# Spr and a nanobody: reading an interface one variant at a time

The target, probable endopeptidase Spr from Gammaproteobacteria: MRLRHLIAVALLLVLAGCSSHRAPPPSGKLSDPIYVLAQLKEQHRTWHGAPYRYGGMSRSGVDCSGFVLLTFQDRFNINLPRTTRQQANIGSPVSRTELMPGDLVFFKTGRGENGLHVGIYDADGNFLHASTSKGVMTSSLDSPYWKSAYWQSRRL

The starting binder, a nanobody: QVQLVESGGGLVQAGGSLRLSCAASGYTLSDYDLGWFRQAPGKEREGVAAMPSLSGKLLYADSVKGRFTISRDKGKNTVYLQMDSLKPEDTATYYCAALSNSPSEELAHHWGQGTQVTVSS

The predicted pose of the binder on its target:
Amino acid sequence: MRLRHLIAVALLLVLAGCSSHRAPPPSGKLSDPIYVLAQLKEQHRTWHGAPYRYGGMSRSGVDCSGFVLLTFQDRFNINLPRTTRQQANIGSPVSRTELMPGDLVFFKTGRGENGLHVGIYDADGNFLHASTSKGVMTSSLDSPYWKSAYWQSRRL
Amino acid sequence: QVQLVESGGGLVQAGGSLRLSCAASGYTLSDYDLGWFRQAPGKEREGVAAMPSLSGKLLYADSVKGRFTISRDKGKNTVYLQMDSLKPEDTATYYCAALSNSPSEELAHHWGQGTQVTVSS
Repeated sequence: MRLRHLIAVALLLVLAGCSSHRAPPPSGKLSDPIYVLAQLKEQHRTWHGAPYRYGGMSRSGVDCSGFVLLTFQDRFNINLPRTTRQQANIGSPVSRTELMPGDLVFFKTGRGENGLHVGIYDADGNFLHASTSKGVMTSSLDSPYWKSAYWQSRRL
Repeated sequence: QVQLVESGGGLVQAGGSLRLSCAASGYTLSDYDLGWFRQAPGKEREGVAAMPSLSGKLLYADSVKGRFTISRDKGKNTVYLQMDSLKPEDTATYYCAALSNSPSEELAHHWGQGTQVTVSS
């Protein structure tokens, strides 16, 4: 049977900042981390082969913040701002050790949109993004390049 | 091609335990994130637990954390869900899933047929 399935949406704030050292839990459809993980893998398969294009917003060409925007809109019904810089200011800060599927990871790469880059945390140190050199792919936060470029993470 | 077969479901009284098994064939375990979902009548399917490939951090739904444990037997291609301190709210059909990490796979998820768990009080 072909898997169309699945979308069972499981169906799927904050003590951040003042006296808590823990990131707030995910909200809305992001609150089911197993569902989010499944959706991100389906998103990767759907966008496989999509090349990078500055300003792009389609599978024929997409930039990093465009890919993140479209993923959240299509998979989670969450509207994000268009640019990487704007996306870097939403939600709540999350430490590298507290990352959950669906958290946004940000980098200072010196390439792409004003030297900034964004992806979506998957699991096991991996994130899904539109790479400037290779298009939509999964990369590791632990690789030398991405480790050195890492800036911050955000949870919506 | 990937095939997943669940077993170990049944009827149990509240407070009891069950161990679900998912026998997997037709794939290499290192390339899949393995997990359990459940669906109760009239409700949407929800995630229960996941084991990202290799040595990833385990994921649990808040409702089962501390009561359920996902594990696997690397030598036998089998994934387990140990369910302790069962509650009537845990009554559902439980599905095993293999989530491919390769974008070239035909479909994102492979699902078992499901095994019924019924918790009576």

Binder residues are numbered sequentially along the chain shown. Where does this nanobody sit? Mostly on a helical face of the target, where Ile34, Leu37 and Ala38 offer greasy surface and Lys41, His44 and Arg45 offer polar or positive groups. Nearby loops add Asp32, His48 and Asp124, and a strand adds Ala123.

In the starting design, the binder's Asp33 (CDR1) forms a salt bridge with the target's Lys41. Ala50 and Leu59 (CDR2) pack on Ile34, Pro52 (CDR2) packs on Ala123, and CDR3 runs along the helix from Lys41 to Arg45. Structures and outcomes alike are computed; no experiment has yet tested any of these effects.

## CDR3 and CDR2 against the helix

Q: Asn101 and Ser102 are neighbors in CDR3. Does N101F with S102A improve complementarity at the interface with the target?

A: No, binding is predicted to worsen, and the starting design remains the running best. Asn101 hydrogen-bonds to the target's Lys41; Phe101 only grazes it. Ser102 touches Arg45 lightly, and Ala102 has no lasting contact. Nearby, the backbone bonds of Glu105 and Glu106 to Arg45 disappear, while His109 trades its packing on Ala38 for a hydrogen bond to Glu42. A greasy ring is probably a poor substitute for a polar side chain beside a charged lysine, though the two mutations are not separated.

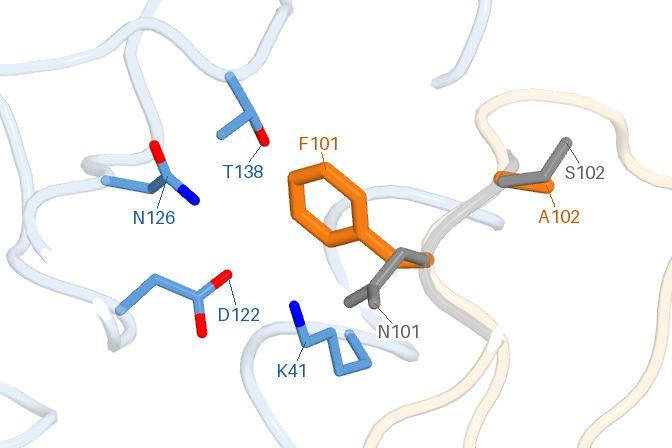
N101F and S102A in close-up, with the old side chains gray, the new ones orange and target residues Lys41, Asp122, Asn126 and Thr138 blue. Only one of the repeated predictions is pictured each time, with dashes for its possible hydrogen bonds; a bond that most other predictions lack is treated as absent in the text.

Q: Leu59 sits in CDR2 and Ala108 late in CDR3. Explain whether the L59P, A108V variant gains or loses affinity for the target compared with the running best.

A: It is predicted to lose affinity, by a large margin, so the running best stands. Leu59 packs on the target's Ile34 and Pro101, while Ala108 lightly touches Arg45. The variant cannot be placed reliably on the target, so its new contacts cannot be read. Losing leucine's greasy bulk may contribute, but A108V came along too.

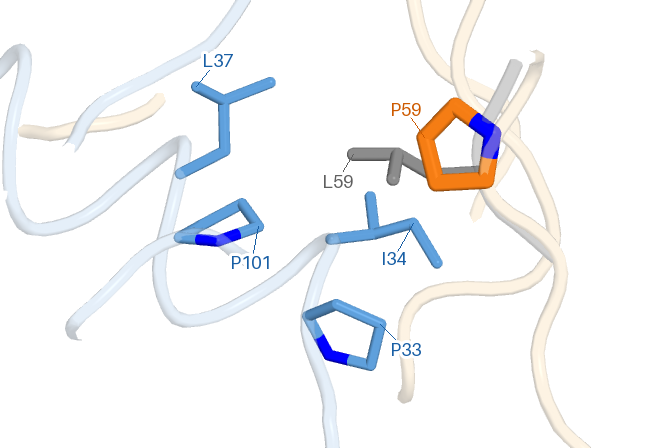
L59P, with the variant laid onto the earlier design's pose, near target residues Pro33, Ile34, Leu37 and Pro101.

Q: Now four positions change: G56Y and L59T in CDR2, N101G and P103L in CDR3. What is the net effect on binding when the running best is altered this way?

A: A large net loss in predicted binding; the running best is kept. Gly56 has no lasting contact to lose, but Leu59 packs on the target's Ile34 and Pro101, Asn101 bonds to Lys41, and Pro103 packs on His44 and His48. Again the model settles on no dependable placement. Threonine is smaller and more polar than leucine, which probably suits Ile34 less well, but the loss cannot be assigned to one mutation.

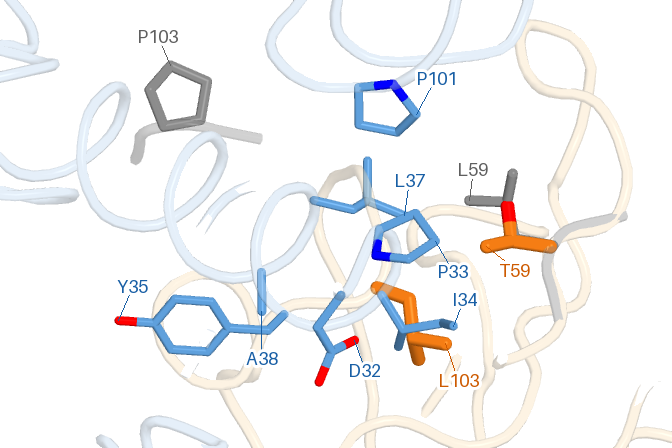
L59T and P103L, with the variant laid onto the earlier design's pose, near target residues Asp32, Pro33, Ile34, Tyr35, Leu37, Ala38 and Pro101.

Q: I'm curious, and would appreciate your insight, about whether P52L in CDR2, together with S100G, P103V and E106D in CDR3, leaves the target bound more firmly than the running best does.

A: No, just as firmly, according to the prediction, and the running best does not change. Pro52 packs on the target's Ala123; Leu52 reaches Asp124 as well. Residue 100 grazes Lys41 either way. Val103 loses proline's packing on His44 and His48, and Asp106 loses the backbone bond to Arg45. The binder also shifts: Asn101 gives up its bond to Lys41, while Leu107 exchanges a backbone bond to Arg45 for packing against it. Gains and losses may simply offset one another.

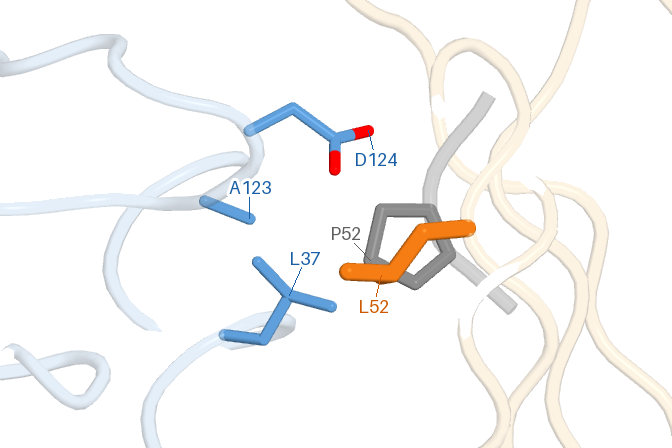
P52L in close-up, with target residues Leu37, Ala123 and Asp124.

Q: Take S55D in CDR2 with S102K, E105R and E106L in CDR3: does the combination help or hurt?

A: Neither, by prediction; the running best stays. Ser55 and Ser102 begin with only light touches, to the target's Asp124 and Arg45, and their replacements hold nothing steadily. Arg105 and Leu106 lose the backbone bonds to Arg45, and Asn101 loses its bond to Lys41. In return, Ser53 hydrogen-bonds to Asp124 and His109 packs on Lys41. These new polar and packing contacts may compensate for the losses.

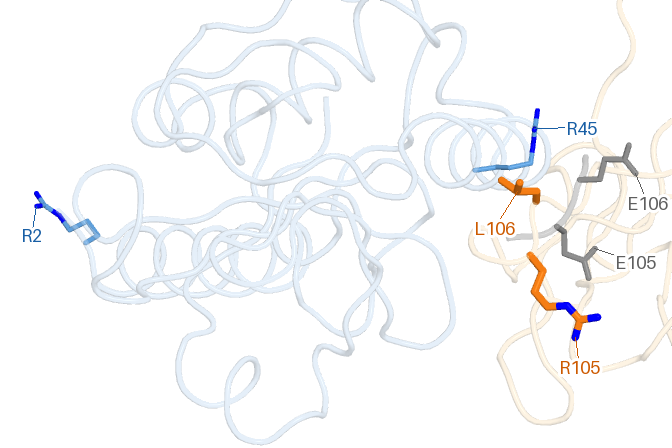
E105R and E106L in close-up, with target residues Arg2 and Arg45.

## The CDR3 stretch facing His44 and Arg45

Q: Does E105G, a single mutation in CDR3, improve complementarity at the interface with the target?

A: Yes, binding is predicted to improve, and E105G becomes the running best. Glu105 uses its backbone to bond to the target's Arg45; Gly105 uses its backbone to bond to His44. Phe37 now also packs on Ala38, and Ser53's backbone bonds to Asp124. There are costs: Pro103 loses its packing on both histidines, Glu106 loses its backbone bond, and Asp33 lies near the like-charged Asp124. Glycine, having no side chain, may give the loop useful freedom.

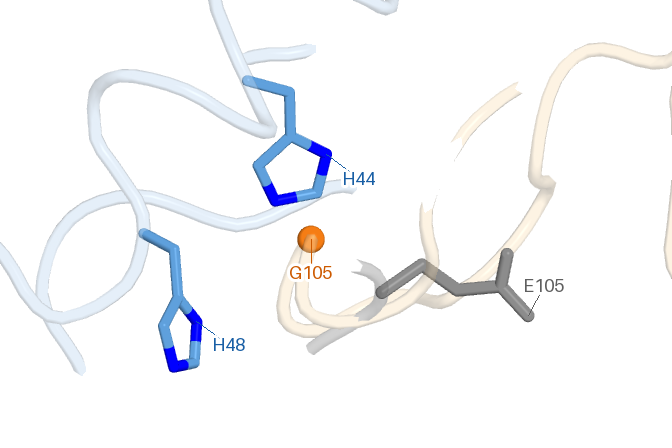
E105G, with the old binder laid onto the new pose, near target residues His44 and His48.

Q: Ser100 lies near the target's Lys41. Explain whether the S100P variant gains or loses affinity compared with the running best.

A: It is predicted to lose affinity, so E105G is still the running best. Both serine and proline merely brush Lys41. The change shows in the neighbors: Pro103 loses backbone bonds to His44 and Thr138, and Ser104 loses one to His44. Proline's stiffness may disturb this version of the loop.

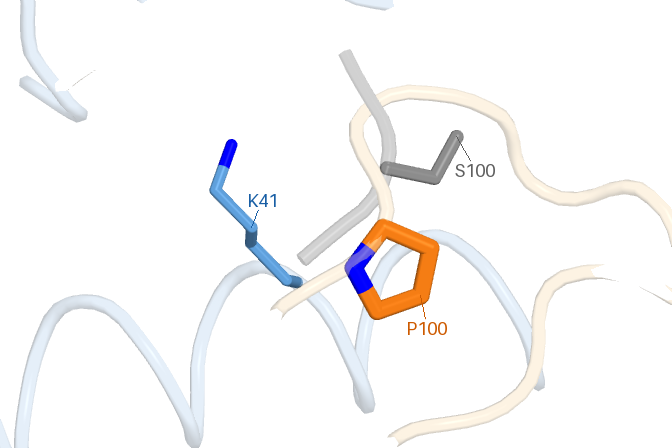
S100P in close-up, with target residue Lys41.

Q: What is the net effect on binding when the running best is altered to give the S102D variant, again in CDR3?

A: A net loss in predicted binding, and the running best is unchanged. Ser102 lightly touches the target's His44 and Thr138; Asp102 lightly touches Arg45. Pro103 regains packing on His44 and His48, but Phe37 loses Ala38 and Ser53 loses its backbone bond to Asp124. An acid near an arginine ought to be welcome, so the local contacts do not explain this result.

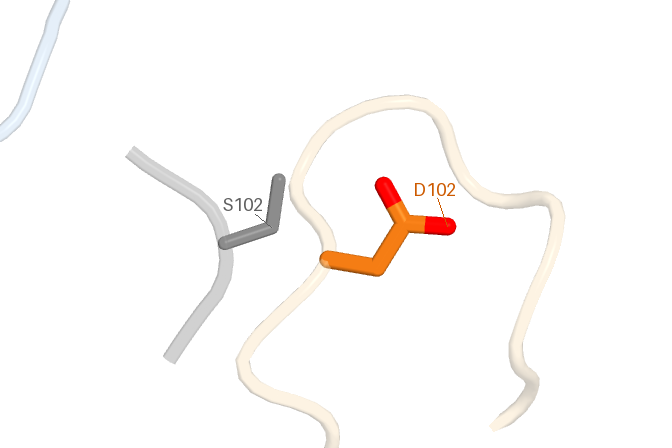
S102D in close-up, with no target residue near enough to be drawn.

Q: I'm curious, and would value your insight: does P103K leave the target bound more firmly than the running best does?

A: No, less firmly, the prediction says, and the running best holds. Pro103's backbone bonds to the target's His44 and Thr138, whereas Lys103 keeps no lasting contact. Asn101 loses Lys41, and Ser104 loses backbone bonds to His44 and His48; Leu107's new packing on His48 is the one gain. A positive side chain is probably awkward so near Lys41 and Arg45.

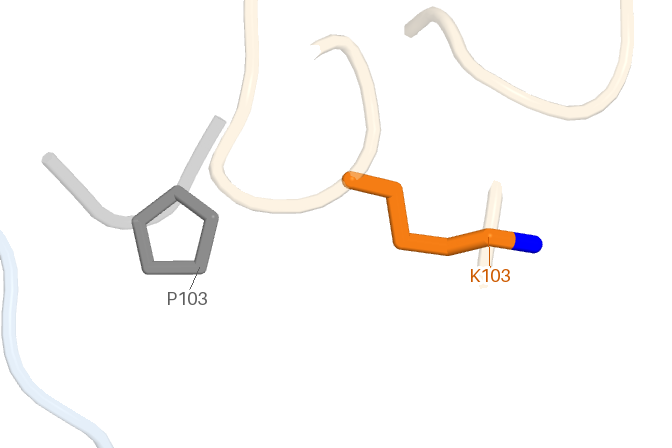
P103K, with the old binder laid onto the new pose and no target residue near enough to be drawn.

## CDR2 beside Ala123 and Asp124

Q: Ser53 sits in CDR2 next to the target's Asp124. Does S53G help or hurt?

A: Neither; predicted binding is about the same, and the running best is retained. Ser53's backbone bonds to Asp124, while Gly53 only grazes it. Gly56's backbone now bonds to that same aspartate, and Asp33 no longer sits close to its like charge. One backbone bond probably stands in for the other.

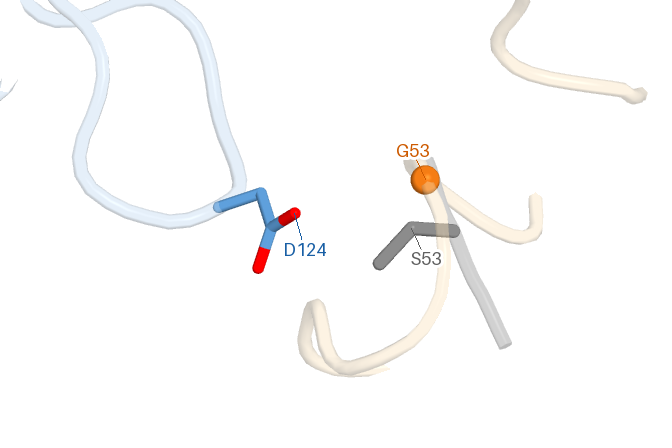
S53G in close-up, with target residue Asp124.

Q: Does P52L in CDR2, paired with H109T in CDR3, improve complementarity at the interface with the target?

A: Yes, binding is predicted to improve, and both mutations join the running best. Pro52 packs on the target's Ala123; Leu52 packs on Ala123 and Asp124. His109 packs on Lys41 and Glu42 and bonds to their backbones, but Thr109 only skims Lys41. Ser53 also loses its backbone bond to Asp124, and Leu59 its packing on Met100. Leucine's larger greasy surface may help, yet the pair is not separated and the contacts lost leave the gain only partly explained.

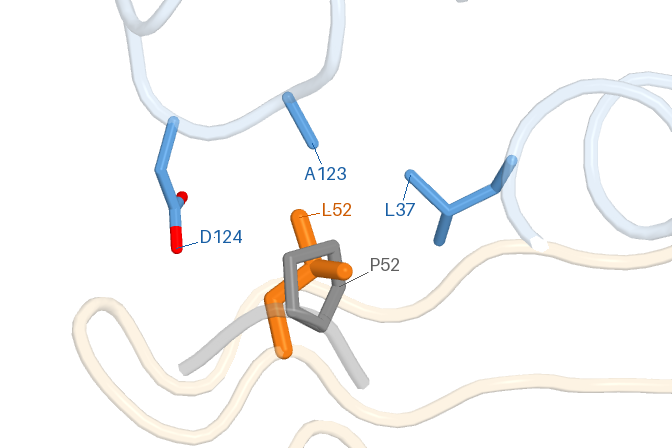
P52L in close-up, with target residues Leu37, Ala123 and Asp124.

## The central CDR3 contact and CDR1

Q: Leu99 packs at the middle of the interface. Explain whether the L99W, S102A variant gains or loses affinity for the target compared with the running best.

A: It is predicted to lose affinity, and the running best remains. Leu99 packs on the target's Leu37 and Ala38; Trp99 packs on Ile34, Ala38 and Lys41. Ser102's light touch on His44 vanishes with alanine. Elsewhere, Leu52 loses Ala123 and Ser100 loses its backbone bond to Lys41. Tryptophan's bulk may push neighbors out of place, although S102A could also contribute.

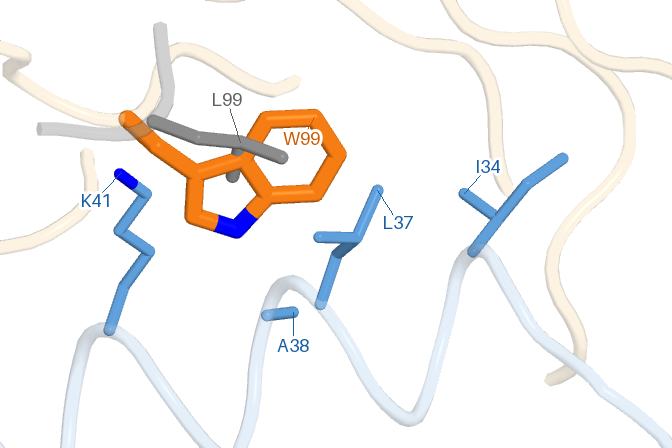
L99W in close-up, with target residues Ile34, Leu37, Ala38 and Lys41.

Q: Asp31 is in CDR1. What is the net effect on binding when the running best is altered to give the D31N variant?

A: No net effect is predicted, so the running best carries on as before. Neither aspartate nor asparagine holds a steady contact with the target, though Leu54 now packs on Asp124. Removing a charge probably matters little where the side chain meets nothing.

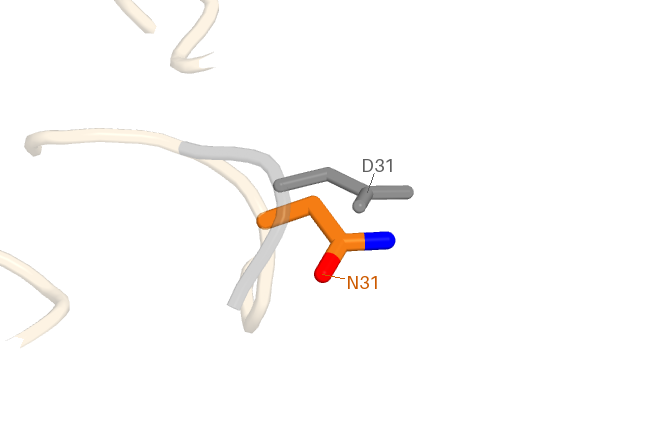
D31N in close-up, with no target residue near enough to be drawn.

## CDR3 and CDR2 in combination

Q: I'm curious, and would appreciate your insight, about whether four CDR3 mutations, S100P, P103V, S104T and A108S, leave the target bound more firmly than the running best does.

A: Yes, more firmly, by prediction, and all four are carried forward. Residue 100 keeps its backbone bond to the target's Lys41, and Pro100 also packs there. Val103 and Thr104 lose backbone bonds to His44, among others, while residue 108 grazes Arg45 either way. Leu107 now packs on His44 and Arg45, and Leu54 on Asp124. Added packing may outweigh the lost polar contacts, but no single mutation can claim the gain.

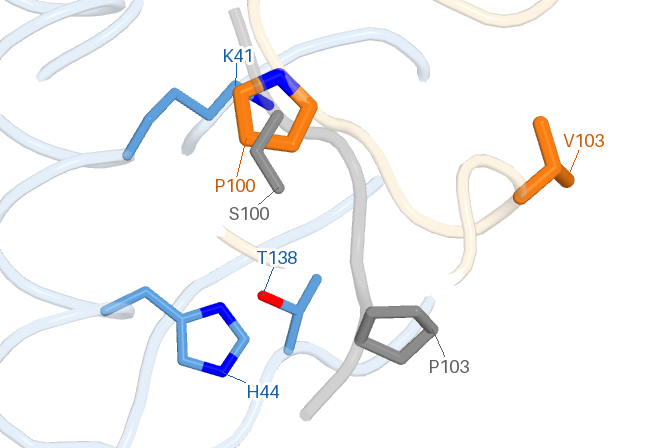
S100P and P103V in close-up, with target residues Lys41, His44 and Thr138.

Q: Next come L52V and L54I in CDR2, with P100I and L107F in CDR3. Does this set help or hurt?

A: It hurts, with a large predicted loss, and the running best is untouched. Val52 still packs on the target's Ala123 and Asp124, but Ile54 only grazes Asp124. Ile100 loses both the backbone bond and the packing at Lys41. Leu107 packs on His44, Arg45 and His48; Phe107 barely meets the first two. Phenylalanine's larger ring may fit less well here, though four changes are tangled together.

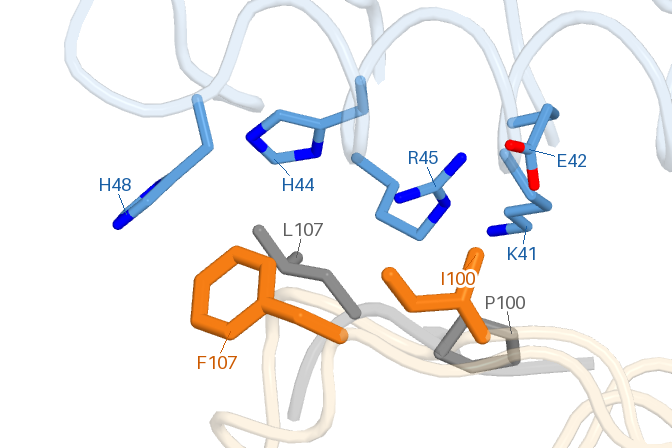
L107F and P100I in close-up, with target residues Lys41, Glu42, His44, Arg45 and His48.

Q: Do L52P and S53A in CDR2, with P100S and S108A in CDR3, improve complementarity at the interface with the target?

A: No, binding is predicted to worsen, and the running best stays in place. Pro52 still packs on the target's Ala123 and Asp124, and Ala53's backbone gains a bond to Asp124. Residue 108 touches Arg45 lightly either way. Ser100, however, only brushes Lys41, losing proline's backbone bond and packing. Serine's smaller, more polar side chain may pack less well there, but the other contacts are mixed and do not settle the matter.

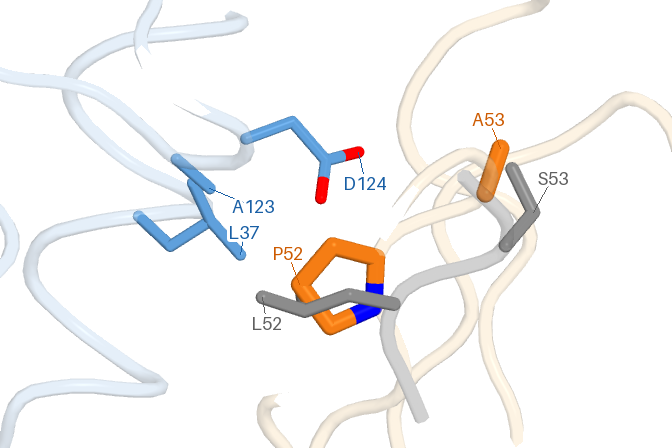
L52P and S53A in close-up, with target residues Leu37, Ala123 and Asp124.

## The whole interface

The overall best is therefore the running best carrying P52L, S100P, P103V, S104T, E105G, A108S and H109T, predicted to bind far better than the start.

The final binder: QVQLVESGGGLVQAGGSLRLSCAASGYTLSDYDLGWFRQAPGKEREGVAAMLSLSGKLLYADSVKGRFTISRDKGKNTVYLQMDSLKPEDTATYYCAALPNSVTGELSTHWGQGTQVTVSS

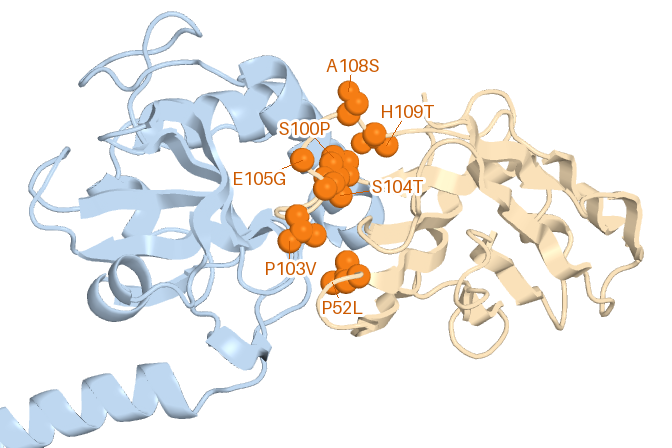
The whole final complex, with the target pale blue, the binder pale orange and the side chains that differ from the start shown as orange spheres.

So what does this target want from a binder? The predictions favor medium-sized greasy side chains over the helix: Leu59 against Ile34, and Leu99 against Leu37 and Ala38. Both variants that replace Leu59 fare far worse, and the one with Trp99 also loses, though always in company. At 52, leucine appears in the best design, packing on Ala123 and Asp124, but its own share is unproven.

Near Lys41, Asp33 offers a fitting opposite charge, although it also lies close to the target's Asp124. Proline at 100 depends on context: alone it is predicted to hurt, yet it belongs to the best combination. At 105, glycine is the clearest single gain. Leu107 suits the His44, Arg45 and His48 patch, while lysine at 103 and aspartate at 102 are best avoided. Residues that touch little, such as Asp31, offer little to gain.